The site on this helix-turn-helix domain-containing protein from Barnesiella intestinihominis posed a mixed chemical problem: a binder had to cover tyrosine, tryptophan and phenylalanine rings while accommodating the charged and polar groups around them.

Target sequence: MTIEDLSKQVRKIREEKGLTQYNIWKQGMNFGTVNAIESGKNVNLNNFLKYCEIVGIDVTLEEKKQTDNTFNKYKNKRNMNNSNQQICIGKTTDSFEVLKKLCEEKAKSLLLTMDFSSEPTKSVSFWTSDFPELICIGNFFKEKEGNIHYDLDFSQSTL

Starting 64-residue minibinder: SRLIDILEEAAKGMSEIDRRETLRIIRIIRRIIETGSEELYLKNRDPVAFAREQAGIYLREKAQ

The predicted pose of the binder on its target:
Amino acid sequence: MTIEDLSKQVRKIREEKGLTQYNIWKQGMNFGTVNAIESGKNVNLNNFLKYCEIVGIDVTLEEKKQTDNTFNKYKNKRNMNNSNQQICIGKTTDSFEVLKKLCEEKAKSLLLTMDFSSEPTKSVSFWTSDFPELICIGNFFKEKEGNIHYDLDFSQSTL
Amino acid sequence: SRLIDILEEAAKGMSEIDRRETLRIIRIIRRIIETGSEELYLKNRDPVAFAREQAGIYLREKAQ
């Protein structure tokens, strides 16, 4: 549902109830706000909810319970066009030594496949998989001689 | 009156119920102007105030 669709629905309900924009204005809502709500413009949510209260519109949220893959659909789009990459590895219950080893092994693997054609450096953050705790920041470099190396900085860890 | 002219033009794009209300308000404003009645103006302060806001928004949107 878009904001345009929502604006059309609330306007239709108002009109079906026989309420004019003047009637809404008399309840204390500026005409500019009424017009913005009904034109699909970006408005303050409190104003939208006040409009609904004045008109007598119930606003409810419904959880999507089916196998709608909307979240999974967007999951990878961020990573496709982003020079900064996030890697989730290990768990907060693992020892820091285990997490360091996992990050080192993953960094070595990334180094073998990393593409520097568009950028001479890349930054990768390493996170635990169960909770969003930062393990380290990985910086990956291609030098003039063609040598590629990485550096893991654990100093900003949230663990 | 300039206010009436603006509102008449704005009314062309309105839904039926809002157009009827706007035309009712236009008739009130026209009578105030024709009679010069301060009493009639004071009795209808709310519809006149609404009409000014409505006209102001119409002009702003048309200029975009």

All structures and binding effects were computed and would need confirmation by experiment. The binder met the target mainly through helices 2 and 3. Each mutant was made from, and compared with, the best design so far, termed the incumbent. Residues belong to the binder unless assigned to the target.

The first mutant carried isoleucine in place of Phe50, a helix 3 residue that lay against target Gln21, Tyr22, Trp25 and Phe31. With this substitution, the binder's hold was predicted to loosen greatly, and the starting design was retained. No reliable bound arrangement emerged, suggesting that a smaller, branched side chain could not replace a broad ring among the target's aromatics.

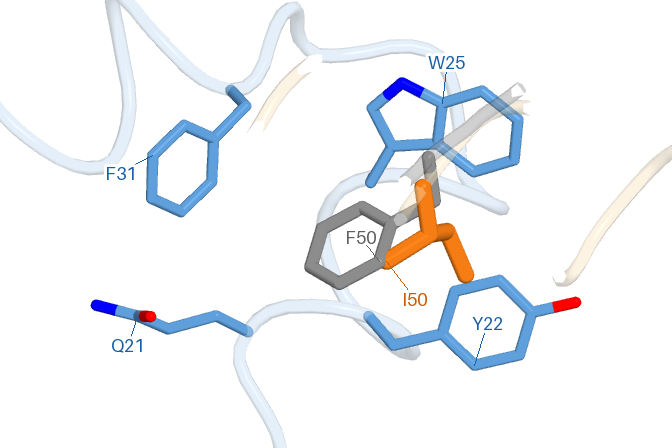
Isoleucine (orange) in place of Phe50 (gray), overlaid on the earlier pose, with target Gln21, Tyr22, Trp25 and Phe31 (blue). The close-ups each come from a single predicted structure, whose polar contacts are dashed; the text follows the consensus of the predictions, so the two can differ.

Threonine in place of Ile6 altered a helix 1 position with no persistent target contact. The modelled complex was likely tighter than with the starting design, and this mutant became the incumbent. Thr6 also stayed clear of the target, so contacts did not explain the gain.

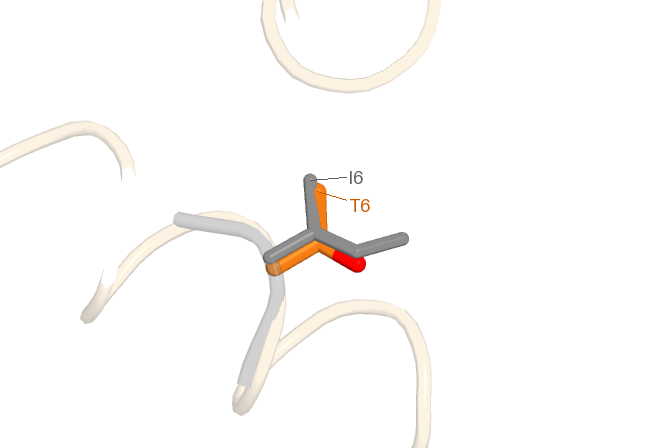
Threonine in place of Ile6, with no target residue near enough to show.

Two helix 3 substitutions followed: glycine in place of Ala51, which lay outside the interface, and leucine in place of Gln54, which rested on target Phe31. Predicted affinity was seemingly higher, and both were carried forward. Leu54 still met target Phe31, while Gly51 made no lasting contact. Leucine plausibly suited the nonpolar ring better than an amide did, although neither substitution was tested alone.

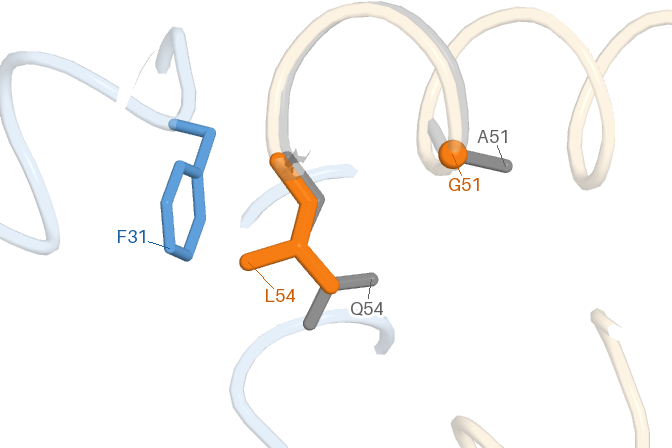
Leucine in place of Gln54 and glycine in place of Ala51, with target Phe31.

The next mutant had lysine in place of Ser15, a loop residue hydrogen-bonded to target Glu15, and threonine in place of Glu61 in helix 3. That glutamate had formed a hydrogen bond with target Asn35 and a salt bridge with target Lys41. With both present, the binder's grip was expected to weaken sharply, and they were dropped. The binder could not be placed with confidence, perhaps because polar links at both ends of the interface were disturbed.

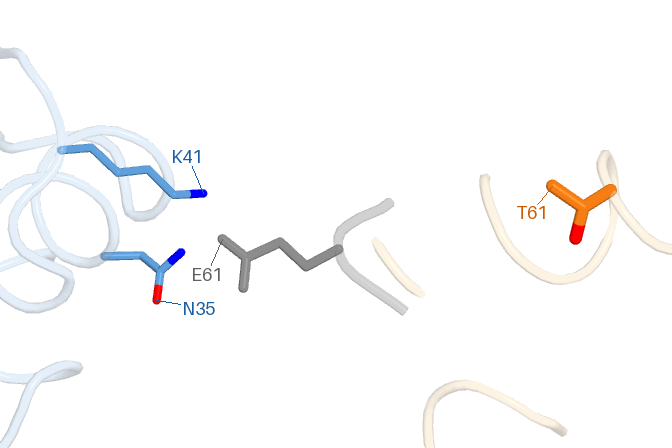
Threonine in place of Glu61, overlaid on the earlier pose, with target Asn35 and Lys41.

Phenylalanine in place of Ile17, tyrosine in place of both Pro47 and Glu53, and leucine in place of Glu61 came together. Ile17, in helix 2, had touched target Gly18 and Thr20. In helix 3, Pro47 had met target Tyr22, Glu53 had hydrogen-bonded to target Trp25 and the target Phe31 backbone, and Glu61 had engaged target Asn35 and Lys41. The computed complex was likely far looser, and the incumbent stood. No dependable pose was found; added bulk or the loss of either carboxylate could have been responsible.

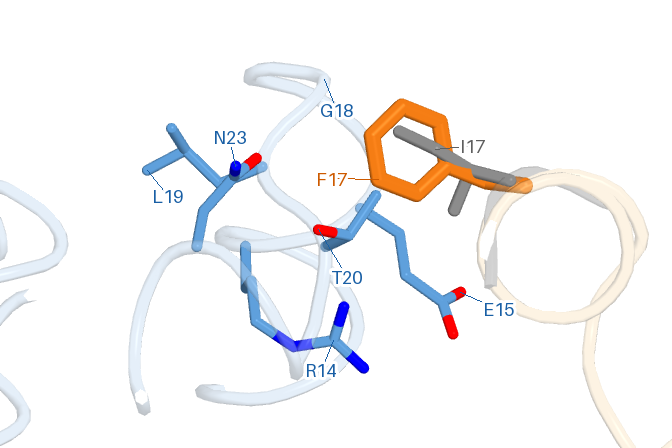
Phenylalanine in place of Ile17, overlaid on the earlier pose, near target Glu15, Gly18 and Thr20.

Phenylalanine in place of Glu61 changed only the partner of target Asn35 and Lys41. Predicted affinity appeared much lower, and the substitution was discarded. The ring merely grazed target Lys41. It could supply neither a salt bridge nor the original hydrogen bond, which suggested that these polar interactions mattered.

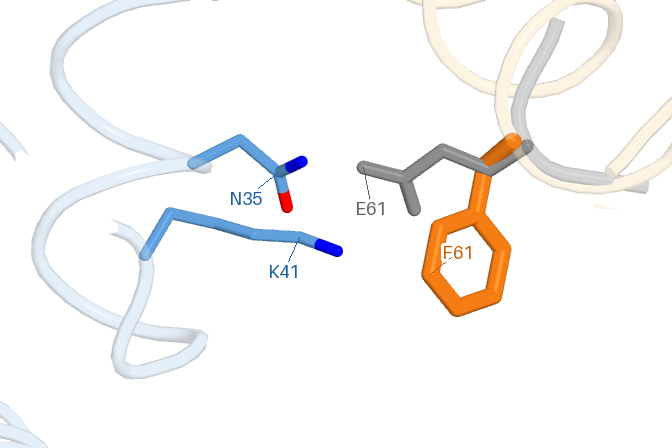
Phenylalanine in place of Glu61, with target Asn35 and Lys41.

Isoleucine in place of Phe50 then recurred in the updated incumbent, where the ring still contacted target Gln21, Tyr22, Trp25 and Phe31. The hold was again predicted to slacken greatly, and phenylalanine stayed. The pose was once more uncertain, so the substitutions adopted meanwhile apparently could not compensate for the ring.

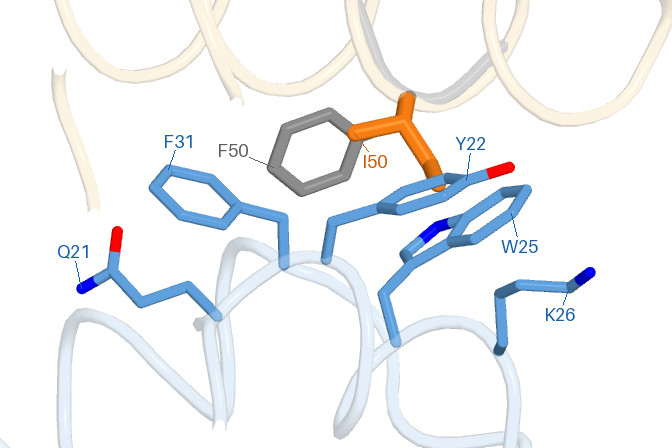
Isoleucine in place of Phe50, overlaid on the earlier pose, with target Gln21, Tyr22, Trp25, Lys26 and Phe31.

Another mutant had leucine in place of Ile17, Phe50 and Ile57, plus histidine in place of Glu21. In helix 2, Ile17 had touched target Gly18 and Thr20, and Glu21 target Thr20 and Tyr22. In helix 3, Phe50 had occupied the aromatic cluster, while Ile57 had met target Phe31, Gly32 and Asn35. The modelled complex was likely much looser, and the mutant was set aside. Its binding mode was unresolved. Losing the Phe50 ring was a plausible cause, though the other substitutions may have contributed.

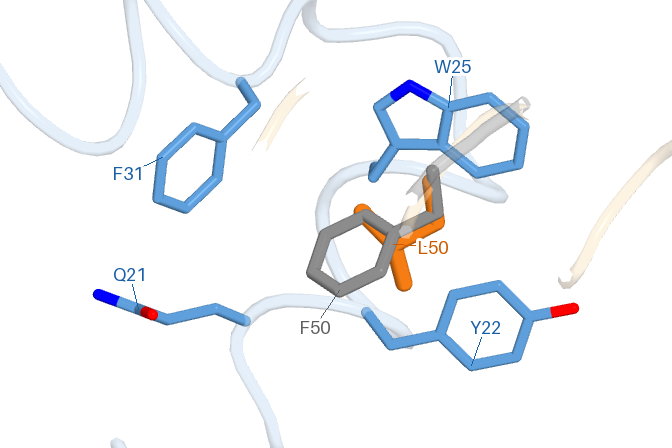
Leucine in place of Phe50, overlaid on the earlier pose, with target Gln21, Tyr22, Trp25 and Phe31.

Serine in place of Gly13, proline in place of Glu16 and arginine in place of Glu39 changed noncontacting positions in helices 1, 2 and 3, respectively. They accompanied valine in place of Ile57, the neighbor of target Phe31, Gly32 and Asn35. Seemingly, computed affinity rose, and all four entered the incumbent. Val57 touched only target Phe31, and the other three remained outside the interface. Elsewhere, Ile17 gained contact with target Glu15 and Asp46 with target Tyr22, while Glu53 shifted its packing from target Trp25 to target Phe31. Subtle reseating, or proline stiffening the start of helix 2, may have helped, but no single substitution could be credited.

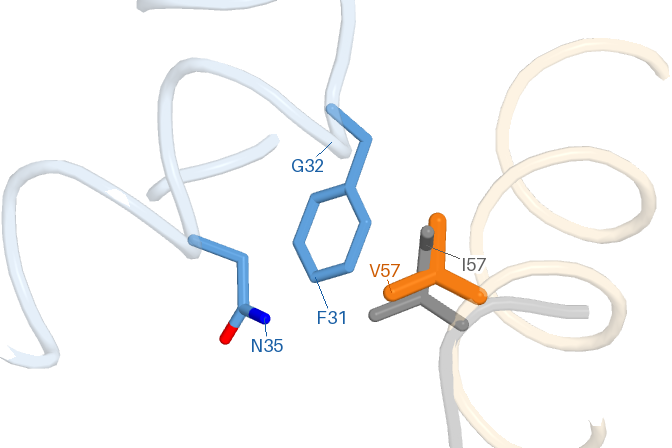
Valine in place of Ile57, with target Phe31, Gly32 and Asn35.

Valine in place of Ile32 shortened a helix 2 side chain with no stable target contact. With it present, the hold was predicted to loosen, and isoleucine was kept. Val32 made no contact either, but Arg45 now met target Trp25 and Gly28, hydrogen-bonding to the tryptophan's backbone. Asp46 lost target Tyr22 and Trp25, and Pro47 lost target Tyr22. Altered packing within the binder may have repositioned this segment.

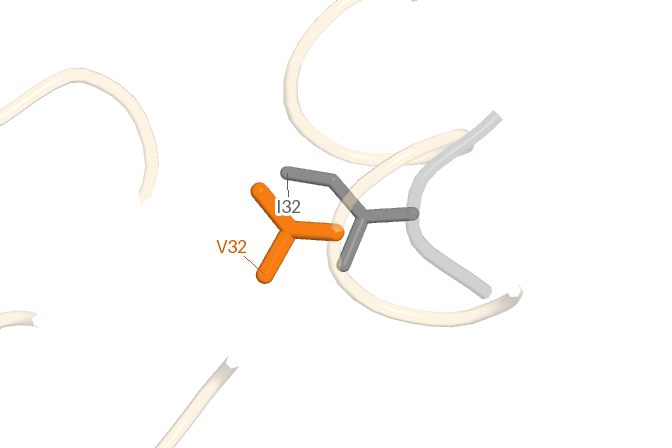
Valine in place of Ile32, with no target residue near enough to show.

Threonine in place of Glu21 changed a residue lying against target Thr20 and Tyr22. The predicted complex was likely far looser, leaving the incumbent unchanged. No convincing pose remained. Although Glu21 had formed no salt bridge with the target, its longer side chain may have provided packing beyond threonine's reach.

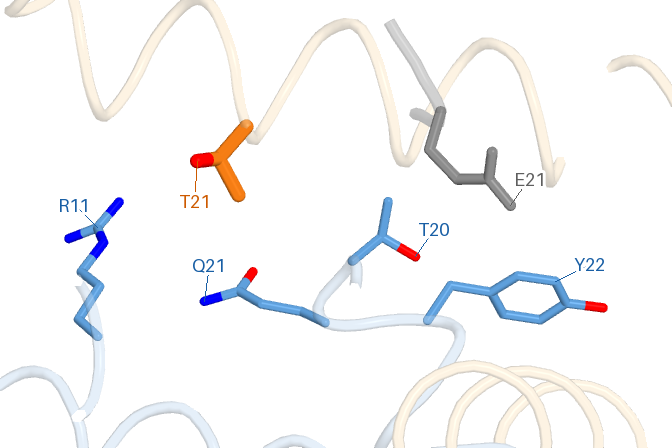
Threonine in place of Glu21, overlaid on the earlier pose, with target Arg11, Thr20, Gln21 and Tyr22.

Arginine in place of Ile17, then touching target Glu15 and Gly18, was paired with glutamate in place of Val57, which adjoined target Phe31. Modelled affinity seemed much lower, and neither was retained. The bound geometry was uncertain. Placing charges at two nonpolar packing positions probably carried a desolvation cost, though their effects were not separated.

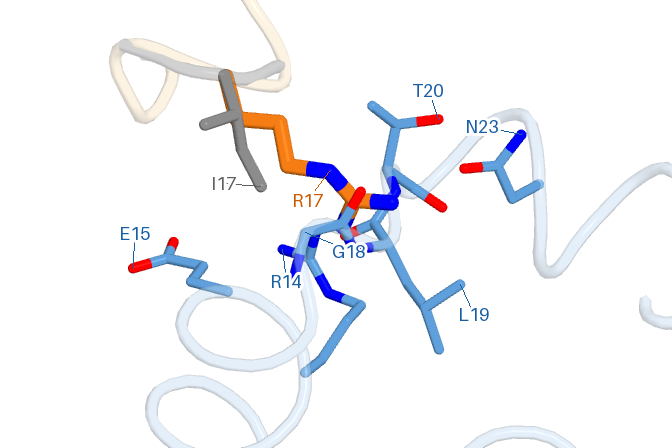
Arginine in place of Ile17, overlaid on the earlier pose, near target Arg14, Glu15 and Gly18.

Isoleucine in place of Thr6 and alanine in place of Gly56, both outside the interface, joined alanine in place of Pro47 and glutamine in place of Leu54, which had touched target Tyr22 and Phe31, respectively. Given these substitutions, the hold was expected to weaken, and the incumbent remained. Ala47 made a backbone hydrogen bond to target Tyr22, and Gln54 still met target Phe31. Glu53 regained packing against target Trp25 and Val57 reached target Asn35, but Ile17 lost target Glu15 and Asp46 lost target Tyr22. Reversing the favorable substitution at position 6 may have accounted for part of the decline.

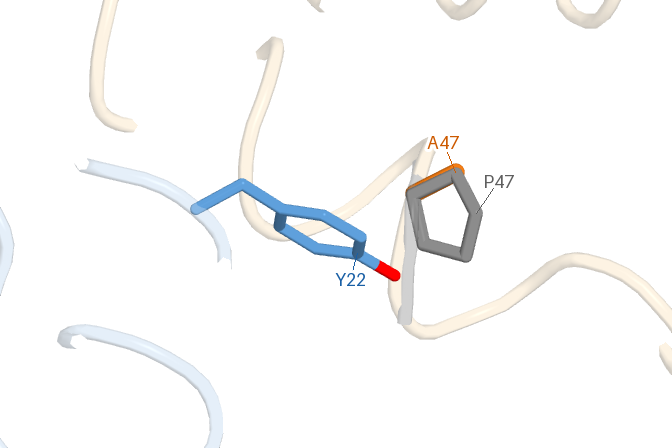
Alanine in place of Pro47, with target Tyr22.

Alanine in place of Pro47 and glutamine in place of Leu54 next accompanied asparagine in place of Asp46 and glutamine in place of Ala49. The four original helix 3 residues had together covered target Tyr22, Trp25 and Phe31. The computed complex was likely looser, and the mutant was not adopted. Asn46 and Gln49 touched target Trp25, Gln54 met target Phe31, and the Ala47 hydrogen bond reappeared, but positions 25 and 46 lost target Tyr22. As in the preceding mutant, that bond may not have repaid reduced packing around the tyrosine and the loss of Leu54.

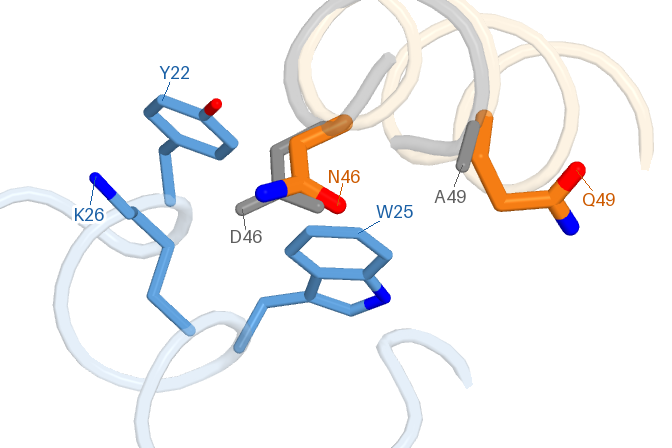
Asparagine in place of Asp46 and glutamine in place of Ala49, with target Tyr22, Trp25 and Lys26.

Tryptophan in place of Ile17, beside target Glu15 and Gly18, was combined with tyrosine in place of Ala49, beside target Trp25. Predicted affinity was seemingly far lower, and both were dropped. The rings preserved those contacts, and Trp17 also reached target Thr20 and hydrogen-bonded to the target Leu19 backbone. However, the binder shifted, suggesting that accommodating the extra bulk compromised the overall fit.

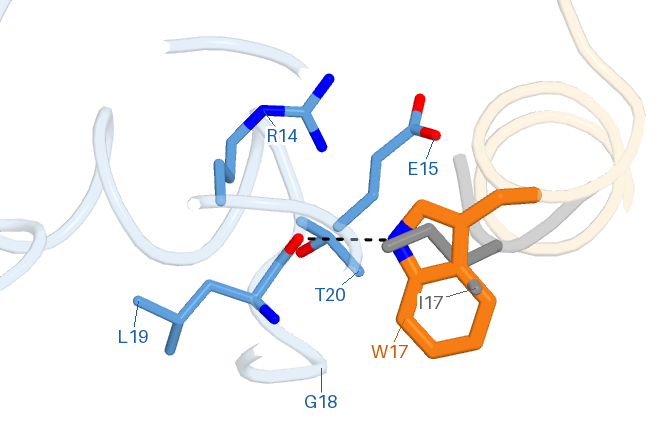
Tryptophan in place of Ile17, near target Glu15, Gly18, Leu19 and Thr20.

A further mutant bore leucine in place of Ile17, lysine in place of Arg24, glutamate in place of Phe50 and lysine in place of Glu61. Ile17 had met target Glu15 and Gly18, Arg24 in helix 2 had brushed target Tyr22, Phe50 had sat among the aromatics, and Glu61 had engaged target Asn35 and Lys41. With this set, the hold was predicted to loosen drastically, and the incumbent stood. No pose was well supported. A carboxylate among the rings and a positive charge facing target Lys41 were both plausible liabilities.

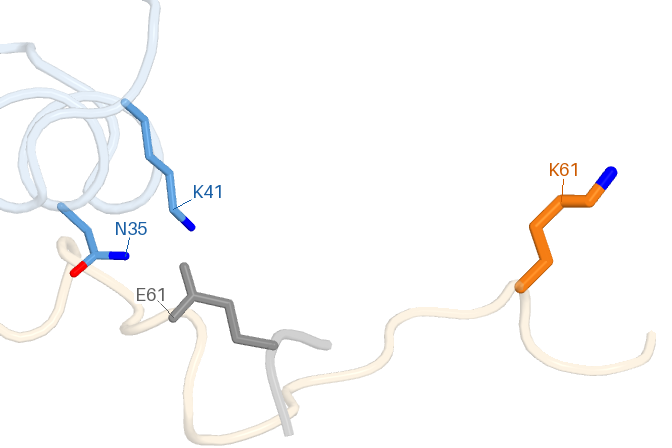
Lysine in place of Glu61, overlaid on the earlier pose, with target Asn35 and Lys41.

Glutamine in place of Glu53 was tested with isoleucine in place of Glu61. Glu53 had lain against target Asn30 and Phe31 and hydrogen-bonded to target Trp25 and the target Phe31 backbone; Glu61 had engaged target Asn35 and Lys41. The modelled complex was likely far looser, and neither substitution was kept. No trustworthy arrangement was obtained. Losing Glu61 might alone have sufficed, so tolerance for glutamine at position 53 remained unknown.

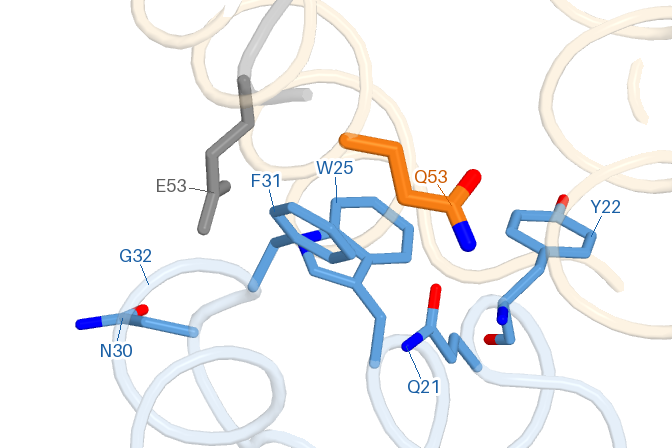
Glutamine in place of Glu53, overlaid on the earlier pose, near target Trp25, Asn30 and Phe31.

The best design overall was the ninth mutant, which had accumulated Thr6, Ser13, Pro16, Arg39, Gly51, Leu54 and Val57. Its interface was confidently modelled, and its predicted binding was far better than that of the starting design.

Final sequence: SRLIDTLEEAAKSMSPIDRRETLRIIRIIRRIIETGSERLYLKNRDPVAFGRELAGVYLREKAQ

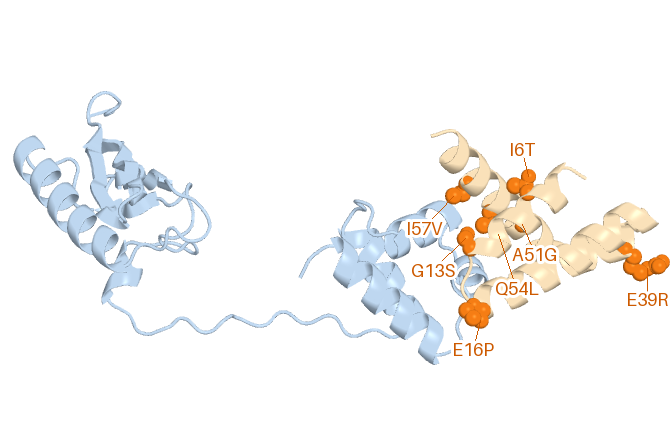
The final complex, with the target pale blue, the binder pale orange and side chains differing from the start as orange spheres.

Taken together, the predictions favored an aromatic ring at position 50, set among target Tyr22, Trp25 and Phe31, a glutamate at 61 for target Asn35 and Lys41, and a glutamate at 21 against target Thr20 and Tyr22. Single substitutions supported each preference. Combined substitutions pointed less firmly to moderately sized nonpolar residues at 17, 54 and 57, and to keeping Asp46, Pro47, Ala49 and the hydrogen-bonding Glu53. Ser15 retained its hydrogen bond to target Glu15, and Asp18, never varied, its salt bridge to target Arg14. Away from the interface, threonine was preferred at 6 and isoleucine at 32. The predictions disfavored aliphatic or charged replacements for Phe50, removal of the Glu61 carboxylate, and combinations that added bulky rings or charges at the smaller packing positions.